Designing a minibinder against Bacillus UreE

The target is UreE from Bacillus, an accessory protein that helps deliver nickel to urease. The binding site spans one face of a helix, the neighboring strands and loops, and a stretch near the end of the chain.

Target sequence: MIVEQIVTNIENMEKAEIEKRHIEKVYLESADLVKRIQRVKTDHNNEIGIRLKDPRDLVAGDILYMDDKNMIVIDVLSDDLLVIKPRSLKEMGTIAHQLGNRHLPAQFEENEMLVQYDYLVEELLQDLQIPYVREERKVKQAFRHIGHSHD

Starting binder sequence: GFDDDEEALNYVYTLPSLDQFLDGFKHYRKMIGTDELPKENVKYLRRALLSGAKDSPKIMKKLKKATLLKDFIEVLEMLIAKALQ

Co-folded model of the target and the binder:
């Protein structure tokens, strides 16, 4: 099977439509979400070629295939994250600037900043006394480098 | 004005740090639901962006007038546009 277009995302589906179908999963590392062309296997050991025509990343919950009885859905493996909890605009600005200078991409959700675990970032947070926790979490999108190389 | 008596923060402005800063400020704006800022935040943002803006009279003029979060987001967008030139 070759998948050239994503059907929809599971977040866009009504619960009843999800529950009436068997769910077959493709487990991906978050870093692989940027690969528009790749061969993957489902949890039923079925091989799928992904070859997206549209220029977009894969996202957790993307549906690769759907019929009346079955769907194949992307599920993202957990990342070991630093979940940063800034208490002020100054704390948020300081750490966002420092992460950008180190070319470490962050995702922003609610009142949190998410980065992949890095012991130097943890030391920085401790030195700046910025609250954080370390936990495993499934992210919805890949971590991408911001500010693109200008070679 | 805040010319000679504003202390600039020692920030290094590279394109990645500007993008990350912009993402953070846009997220913060969404989180608080307003562009209104306490004086301490206005002071912080002016100091944070001063070193990036000082080499551009156009950007510096915008920064001197900035009081709302949307104004500072605009200054960041101008700094990014300059960095891409």
């Amino acid at each position: 099977m070759i998948v050239e277009q994503i059907v929809t995302n599971i977040e866009n589906m009504e619960k009843a439509e999800i529950e009436k179908r068997h769910i077959e999963k493709v487990y991906l590392e978050s870093a692989d979400l940027v690969k528009r062309i790749q061969r993957v296997k489902t949890d039923h050991n079925n091989e799928i070629g992904i070859r997206l025509k549209d220029p977009r990343d894969l996202v957790a919950g993307d549906i690769l295939y759907m019929d009346d009885k079955n769907m194949i859905v992307i599920d993202v493996l957990s990342d070991d994250l630093l979940v940063i909890k800034p208490r002020s605009l100054k704390e948020m600005g300081t750490i966002a600037h420092q992460l950008g200078n180190r070319h470490l991409p962050a995702q922003f959700e609610e009142n949190e900043m998410l980065v992949q675990y890095d012991y130097l970032v943890e030391e920085l947070l401790q030195d700046l006394q910025i609250p954080y926790v370390r936990e495993e979490r499934k992210v919805k999108q890949a971590f991408r480098h911001i500010g693109h190389s200008h070679d | 004005g805040f010319d000679d008596d504003e202390e600039a923060l020692n920030y290094v402005y590279t394109l990645p740090s500007l993008d990350q800063f912009l993402d953070g400020f846009k997220h913060y704006r969404k989180m608080i639901g307003t562009d209104e800022l306490p004086k301490e935040n206005v002071k912080y943002l002016r100091r944070a962006l001063l070193s990036g803006a000082k080499d551009s009279p156009k950007i510096m003029k915008k920064l001197k007038k900035a009081t709302l979060l949307k104004d500072f987001i605009e200054v960041l967008e101008m700094l990014i546009a300059k960095a891409l030139q």

The binder has 85 residues and carries all the mutations; every residue numbered above 85 belongs to the target. Each mutant is compared with the parent, meaning the best design so far. All structures and binding outcomes here are computational predictions, not measurements.

Mutant 1. Asp23→Phe and Gly24→Tyr alter binder helix 2, where the aspartate rests against target Phe108 and the glycine grazes Met92 and Phe108. In this model, the pair appears to leave the binder far worse at binding. No reliable bound arrangement emerges. Two adjacent rings may crowd the interface, though neither can be blamed individually.

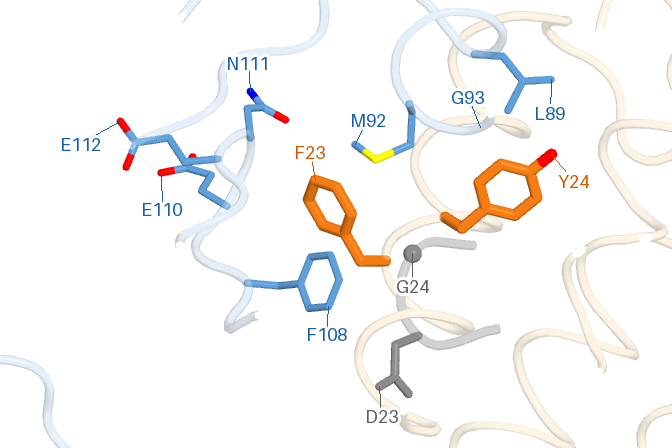
Asp23→Phe and Gly24→Tyr near target Met92 and Phe108, with old side chains gray, new ones orange and target residues blue. Only one of the repeated predictions is pictured each time, with dashes for its possible hydrogen bonds; the discussion ignores those that don't recur across predictions.

Mutant 2. Pro16→Tyr and Asn41→Asp replace a proline touching target Gly100 and His103 and an asparagine touching Leu89. The predicted verdict is that binding worsens. The binder cannot be placed with confidence, so contacts cannot tell us which mutation is responsible.

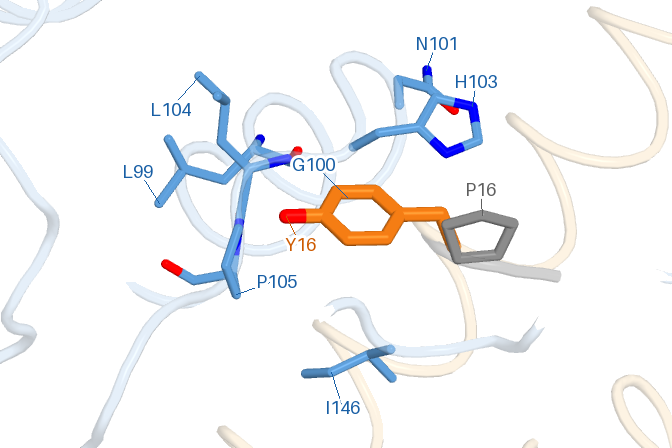
Pro16→Tyr, laid onto the parent's pose, near target Gly100, His103 and Ile146.

Mutant 3. Pro16→Ile changes only the proline beside target Gly100 and His103. Once it is in the sequence, affinity is expected to be far lower. The complex is again uncertain. Proline's compact ring may both shape the beginning of helix 2 and fit where bulkier side chains cannot.

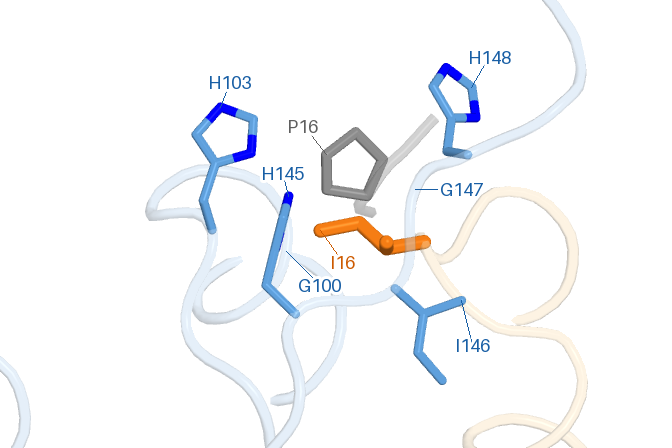
Pro16→Ile near target Gly100, His103 and Ile146.

Mutant 4. His27→Lys replaces a ring that lies along target Phe108, Glu109 and Glu110 and hydrogen-bonds to the Glu110 backbone. This mutant gives a large loss in predicted affinity. It has no dependable pose. Although the nearby glutamates might attract lysine, its flexible chain may be a poor substitute for a flat hydrogen-bonding group.

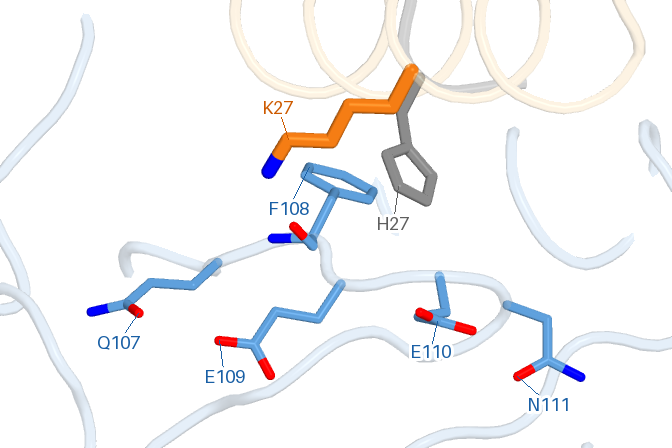
His27→Lys, laid onto the parent's pose, beside target Phe108, Glu109 and Glu110.

Mutant 5. Gln20→Phe exchanges a residue that contacts target Ala96 and Gly100 and hydrogen-bonds to the Leu104 backbone. The mutation seems to diminish computed affinity sharply. The binder finds no convincing placement. A rigid ring cannot keep that hydrogen bond and may be too broad for the space.

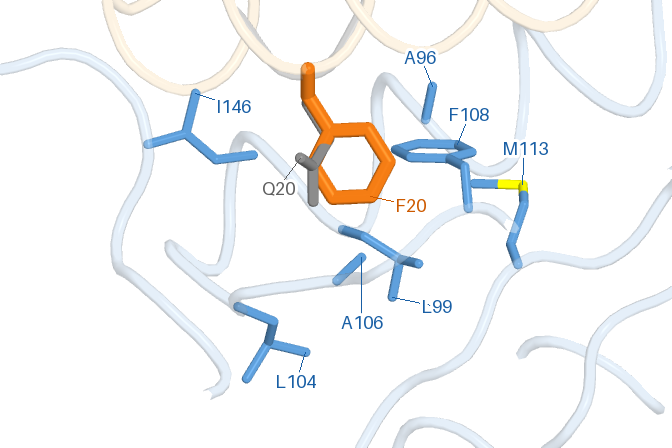
Gln20→Phe among target Ala96, Leu99, Leu104 and Phe108.

Mutant 6. Tyr13→Gly removes a side chain in the binder's loop that only brushes target His97. This weakens predicted binding. The pose becomes uncertain, and with so little direct contact at stake, added loop flexibility is a plausible cause.

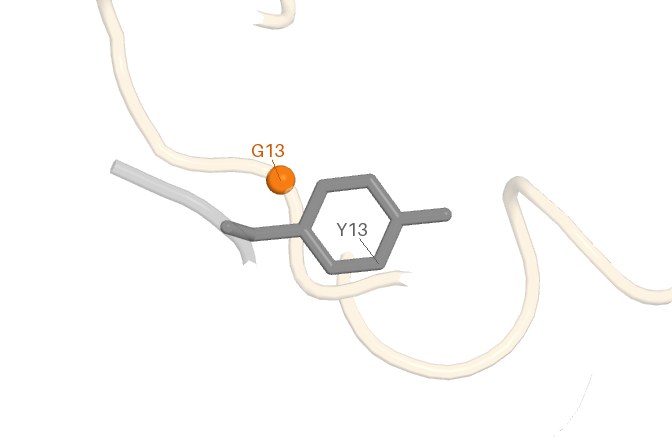
Tyr13→Gly, with no target residue near enough to be drawn.

Mutant 7. Asn41→Asp, now alone, changes the helix 3 residue that leans on target Leu89. In this model, it appears to leave the binder better at binding, and the mutant becomes the parent. Asp41 keeps the Leu89 contact, while binder Tyr44 gains a hydrogen bond to the Thr94 backbone. The negative charge may complement nearby Lys90. This result also points to Pro16→Tyr as the liability in mutant 2.

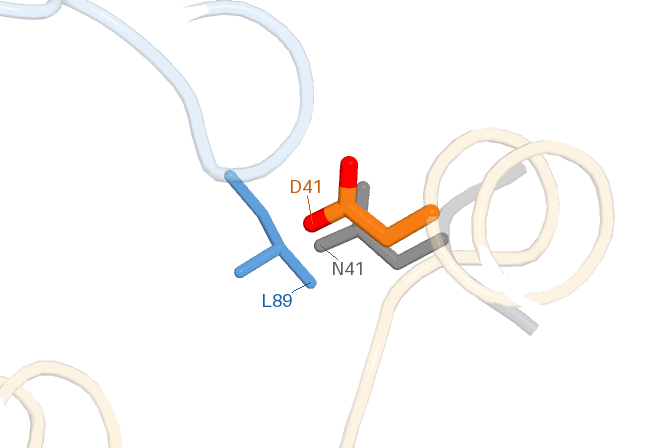
Asn41→Asp beside target Leu89.

Mutant 8. Ser17→His enlarges a residue nestled against target His97, Gly100 and Asn101 and hydrogen-bonded to the last. The computed verdict on binding is much worse. Histidine still bonds to Asn101, but binder Val12 loses its backbone hydrogen bonds to His97 and Asn101, and Tyr11 loses its bond to Thr94. The larger side chain probably pushes the neighboring binder loop out of position.

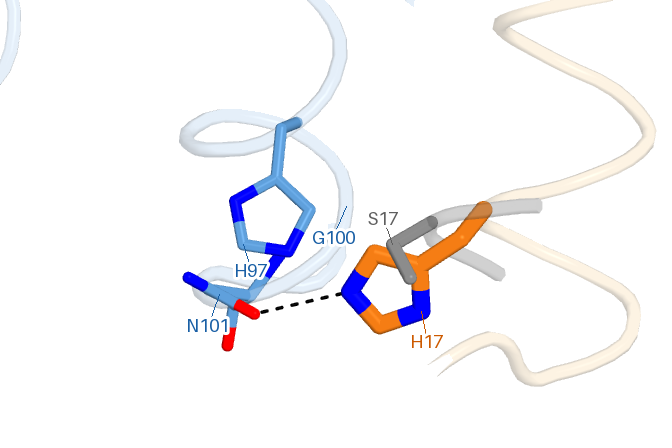
Ser17→His against target His97, Gly100 and Asn101.

Mutant 9. Gln20→Met and Phe21→Met come together. In the parent, the glutamine touches target Ala96, Gly100 and Ala106 and bonds to the Leu104 and Ala106 backbones; the phenylalanine covers Gly93 and His97. With both methionines in the sequence, affinity is predicted to be higher, and both are carried forward. Met20 gives up the hydrogen bonds but additionally reaches Leu99, Phe108, Met113 and Ile146, while Met21 lies on Ala96 and His97. A flexible nonpolar chain at position 20 may fill a hydrophobic pocket that phenylalanine fits poorly, although its contribution is not isolated.

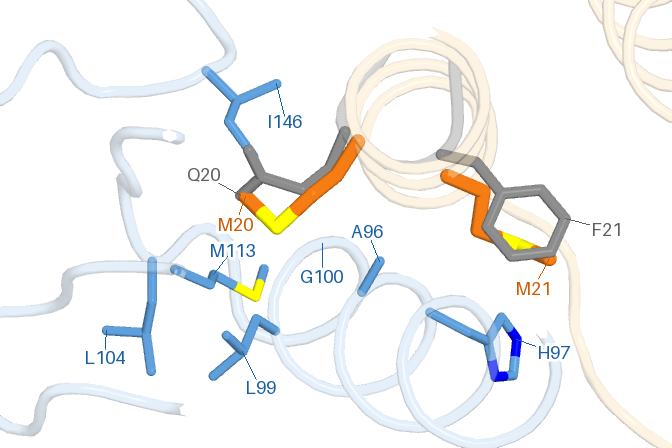
Gln20→Met and Phe21→Met among target Ala96, His97, Leu99, Met113 and Ile146.

Mutant 10. Met21→Leu puts a branched side chain where methionine meets target Ala96 and His97. Predicted affinity is about level, and the parent stays. Leu21 touches Gly93 instead; binder Phe25 gains contact with Met92 while Met20 loses Met113. These shifts may offset one another.

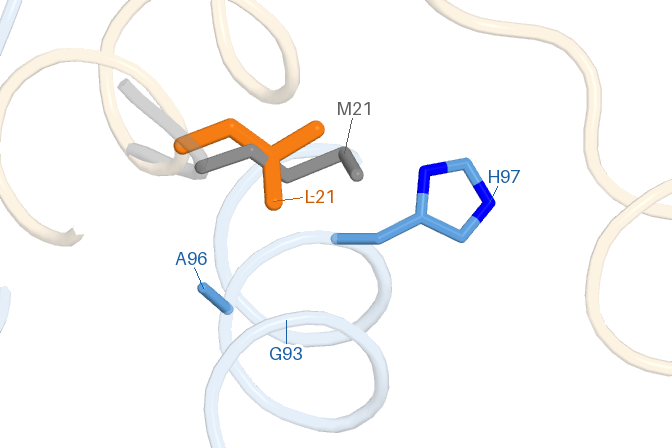
Met21→Leu near target Gly93, Ala96 and His97.

Mutant 11. Asp41→Asn and Lys65→Glu change a residue now skimming target Ser88, Leu89 and Lys90 and a helix 4 residue with no lasting target contact. The pair seems to diminish modelled affinity. Asn41 lightly touches Leu89 and Lys90, and Glu65 stays off the interface. Losing the charge near Lys90 is an explanation consistent with mutant 7, but the charge reversal at position 65 could contribute.

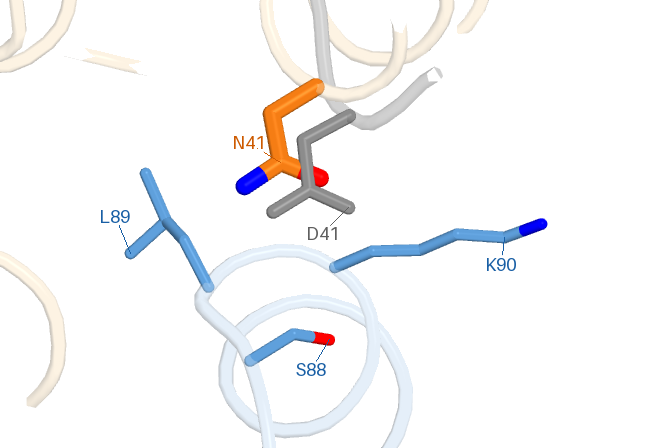
Asp41→Asn near target Ser88, Leu89 and Lys90.

Mutant 12. Phe25→Met and Tyr44→Gln remove two rings: the first sits on target Leu89 and Gly93, and the second lies against Lys90 and hydrogen-bonds to Thr94. Together they greatly weaken predicted binding. Met25 scarcely reaches Leu89 and Met92, and Gln44 keeps Lys90 but loses the hydrogen bond. Aromatic bulk probably supports this end of the interface, though the two effects cannot be separated.

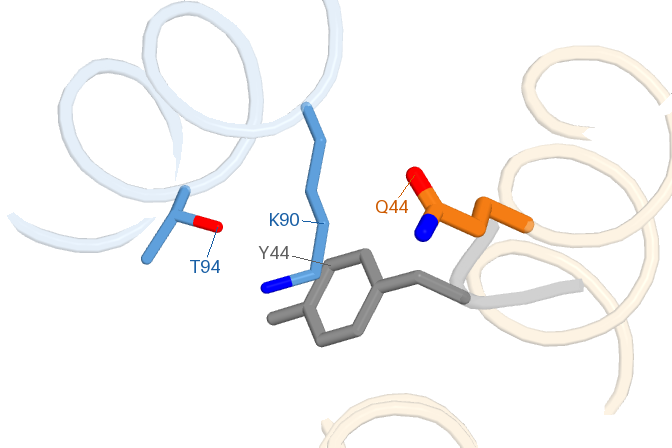
Tyr44→Gln beside target Lys90 and Thr94.

Mutant 13. Tyr11→Leu and His27→Arg replace a tyrosine on target His97 and the histidine along Phe108, Glu109 and Glu110. In this model, they appear to leave the binder no better or worse at binding, so neither is kept. Leu11 still touches His97. Arg27 lies against Phe108 and hydrogen-bonds to its backbone, suggesting that arginine's flat tip can stand in for histidine in a way lysine may not.

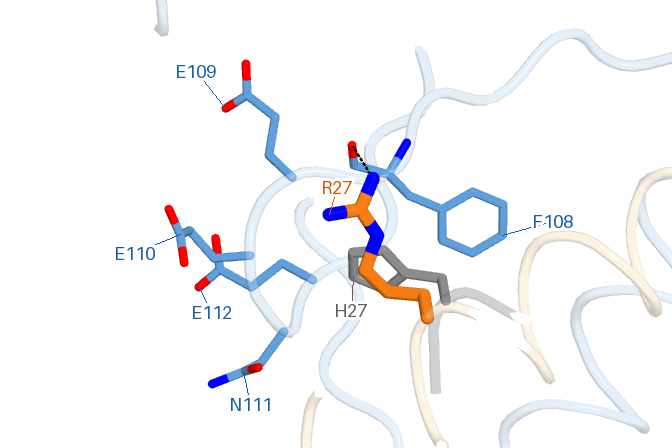
His27→Arg beside target Phe108, Glu109 and Glu110.

Mutant 14. Asp23→Ala trims the acidic side chain resting on target Phe108. The predicted verdict is greatly improved binding, and this mutant becomes the parent. Ala23 contacts both Phe108 and Ile146. Binder Leu15 now meets His148, and Asp19 touches Gly147 and hydrogen-bonds to the His148 backbone. Removing a charge from a nonpolar patch probably lets the end of the target chain settle closer. Mutant 1 also removes this charge but adds two rings, so size may matter too.

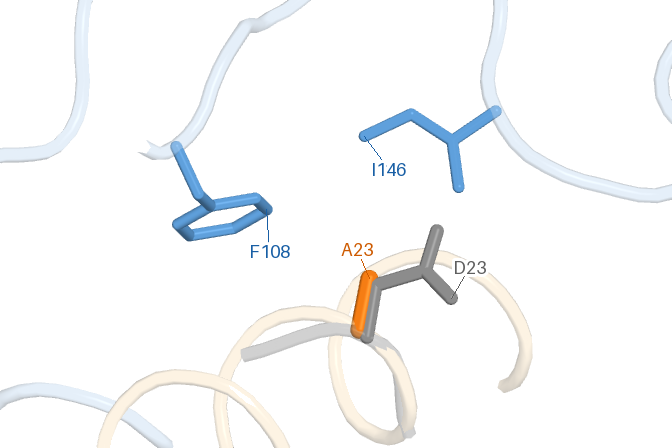
Asp23→Ala against target Phe108 and Ile146.

Mutant 15. Thr14→Met replaces a loop residue that hydrogen-bonds to target Asn101. Once it is in the sequence, affinity is expected to be lower. Met14 only grazes Asn101, and binder Val12 loses its backbone bond to that residue. Threonine's hydroxyl likely helps organize a polar network that methionine cannot join.

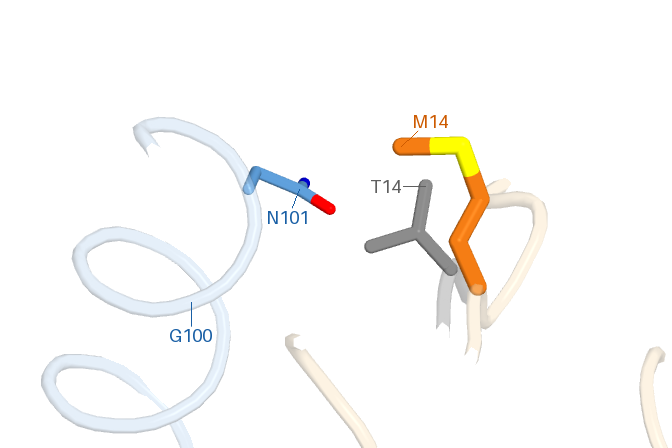
Thr14→Met near target Gly100 and Asn101.

Mutant 16. His27→Asn shortens the residue spanning target Phe108, Glu109 and Glu110. The mutant shows rough parity in predicted affinity, and the parent stays. Asn27 keeps the Phe108 contact and the hydrogen bond to the Glu110 backbone. A planar polar group, shared by histidine, arginine and asparagine but absent from lysine, may be what counts, although these are tested in different parents.

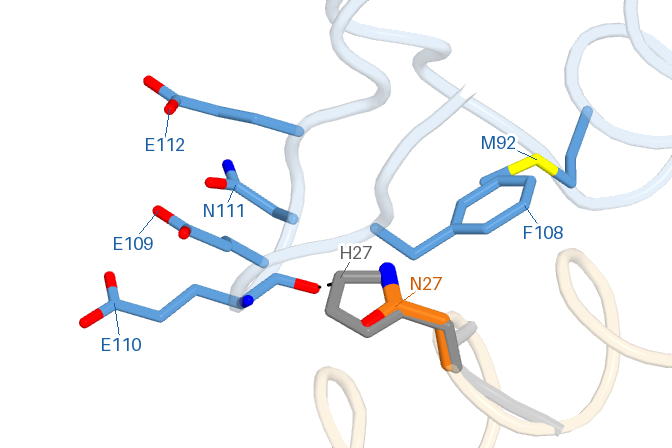
His27→Asn beside target Phe108, Glu109 and Glu110.

Mutant 17. Glu6→Asp shortens a helix 1 side chain with no persistent target contact. It seems to leave computed affinity intact and is not carried forward. Asp6 also stays clear of the target, which probably explains why this conservative change matters little.

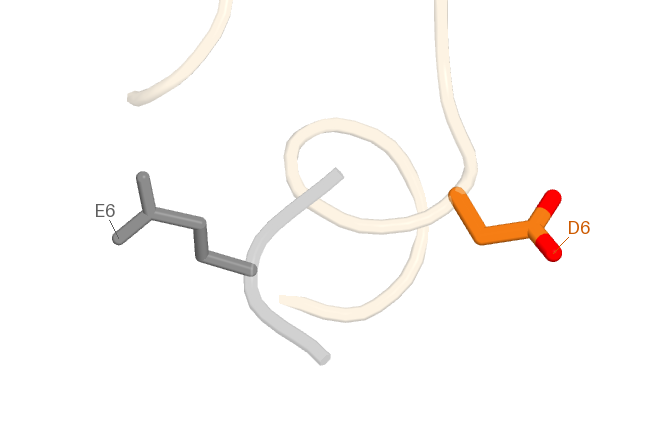
Glu6→Asp, with the parent laid onto the mutant's pose and no target residue near enough to be drawn.

The best design overall is mutant 14, which carries Gln20→Met, Phe21→Met, Asp23→Ala and Asn41→Asp. It is predicted to bind far better than the starting design, and its interface is modelled with confidence.

Final binder sequence: GFDDDEEALNYVYTLPSLDMMLAGFKHYRKMIGTDELPKEDVKYLRRALLSGAKDSPKIMKKLKKATLLKDFIEVLEMLIAKALQ

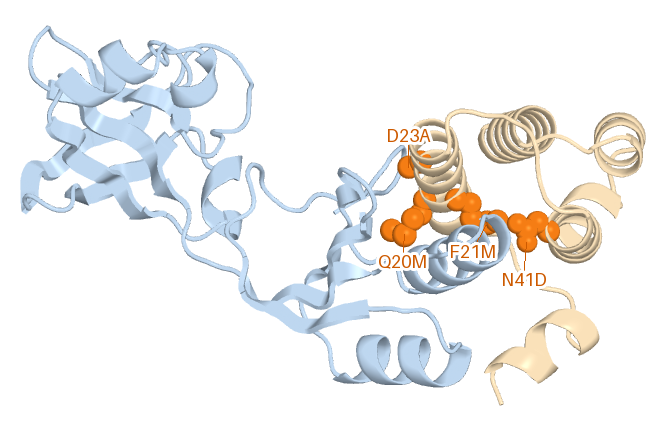
The final complex, with the target pale blue, the binder pale orange and side chains that differ from the start as orange spheres.

For this target, the predictions favor a nonpolar center on binder helix 2: flexible methionine at position 20 reaching target Leu99, Phe108 and Met113, methionine or leucine at 21, and small, uncharged alanine at 23 against Phe108 and Ile146. Along the target helix they favor compact Pro16 and Ser17, with Thr14 and the Val12 backbone bonding to Asn101. Position 27 suits a flat polar group that can bond to the target backbone. Around target Leu89 and Lys90, the preferred binder has aspartate at 41 and aromatic rings at 25 and 44.

The predictions argue against added bulk at binder positions 16 and 17, phenylalanine at 20, paired rings at 23 and 24, aspartate at 23 and lysine at 27. They also disfavor glycine at 13, methionine at 14, and removing the rings at 25 and 44 together.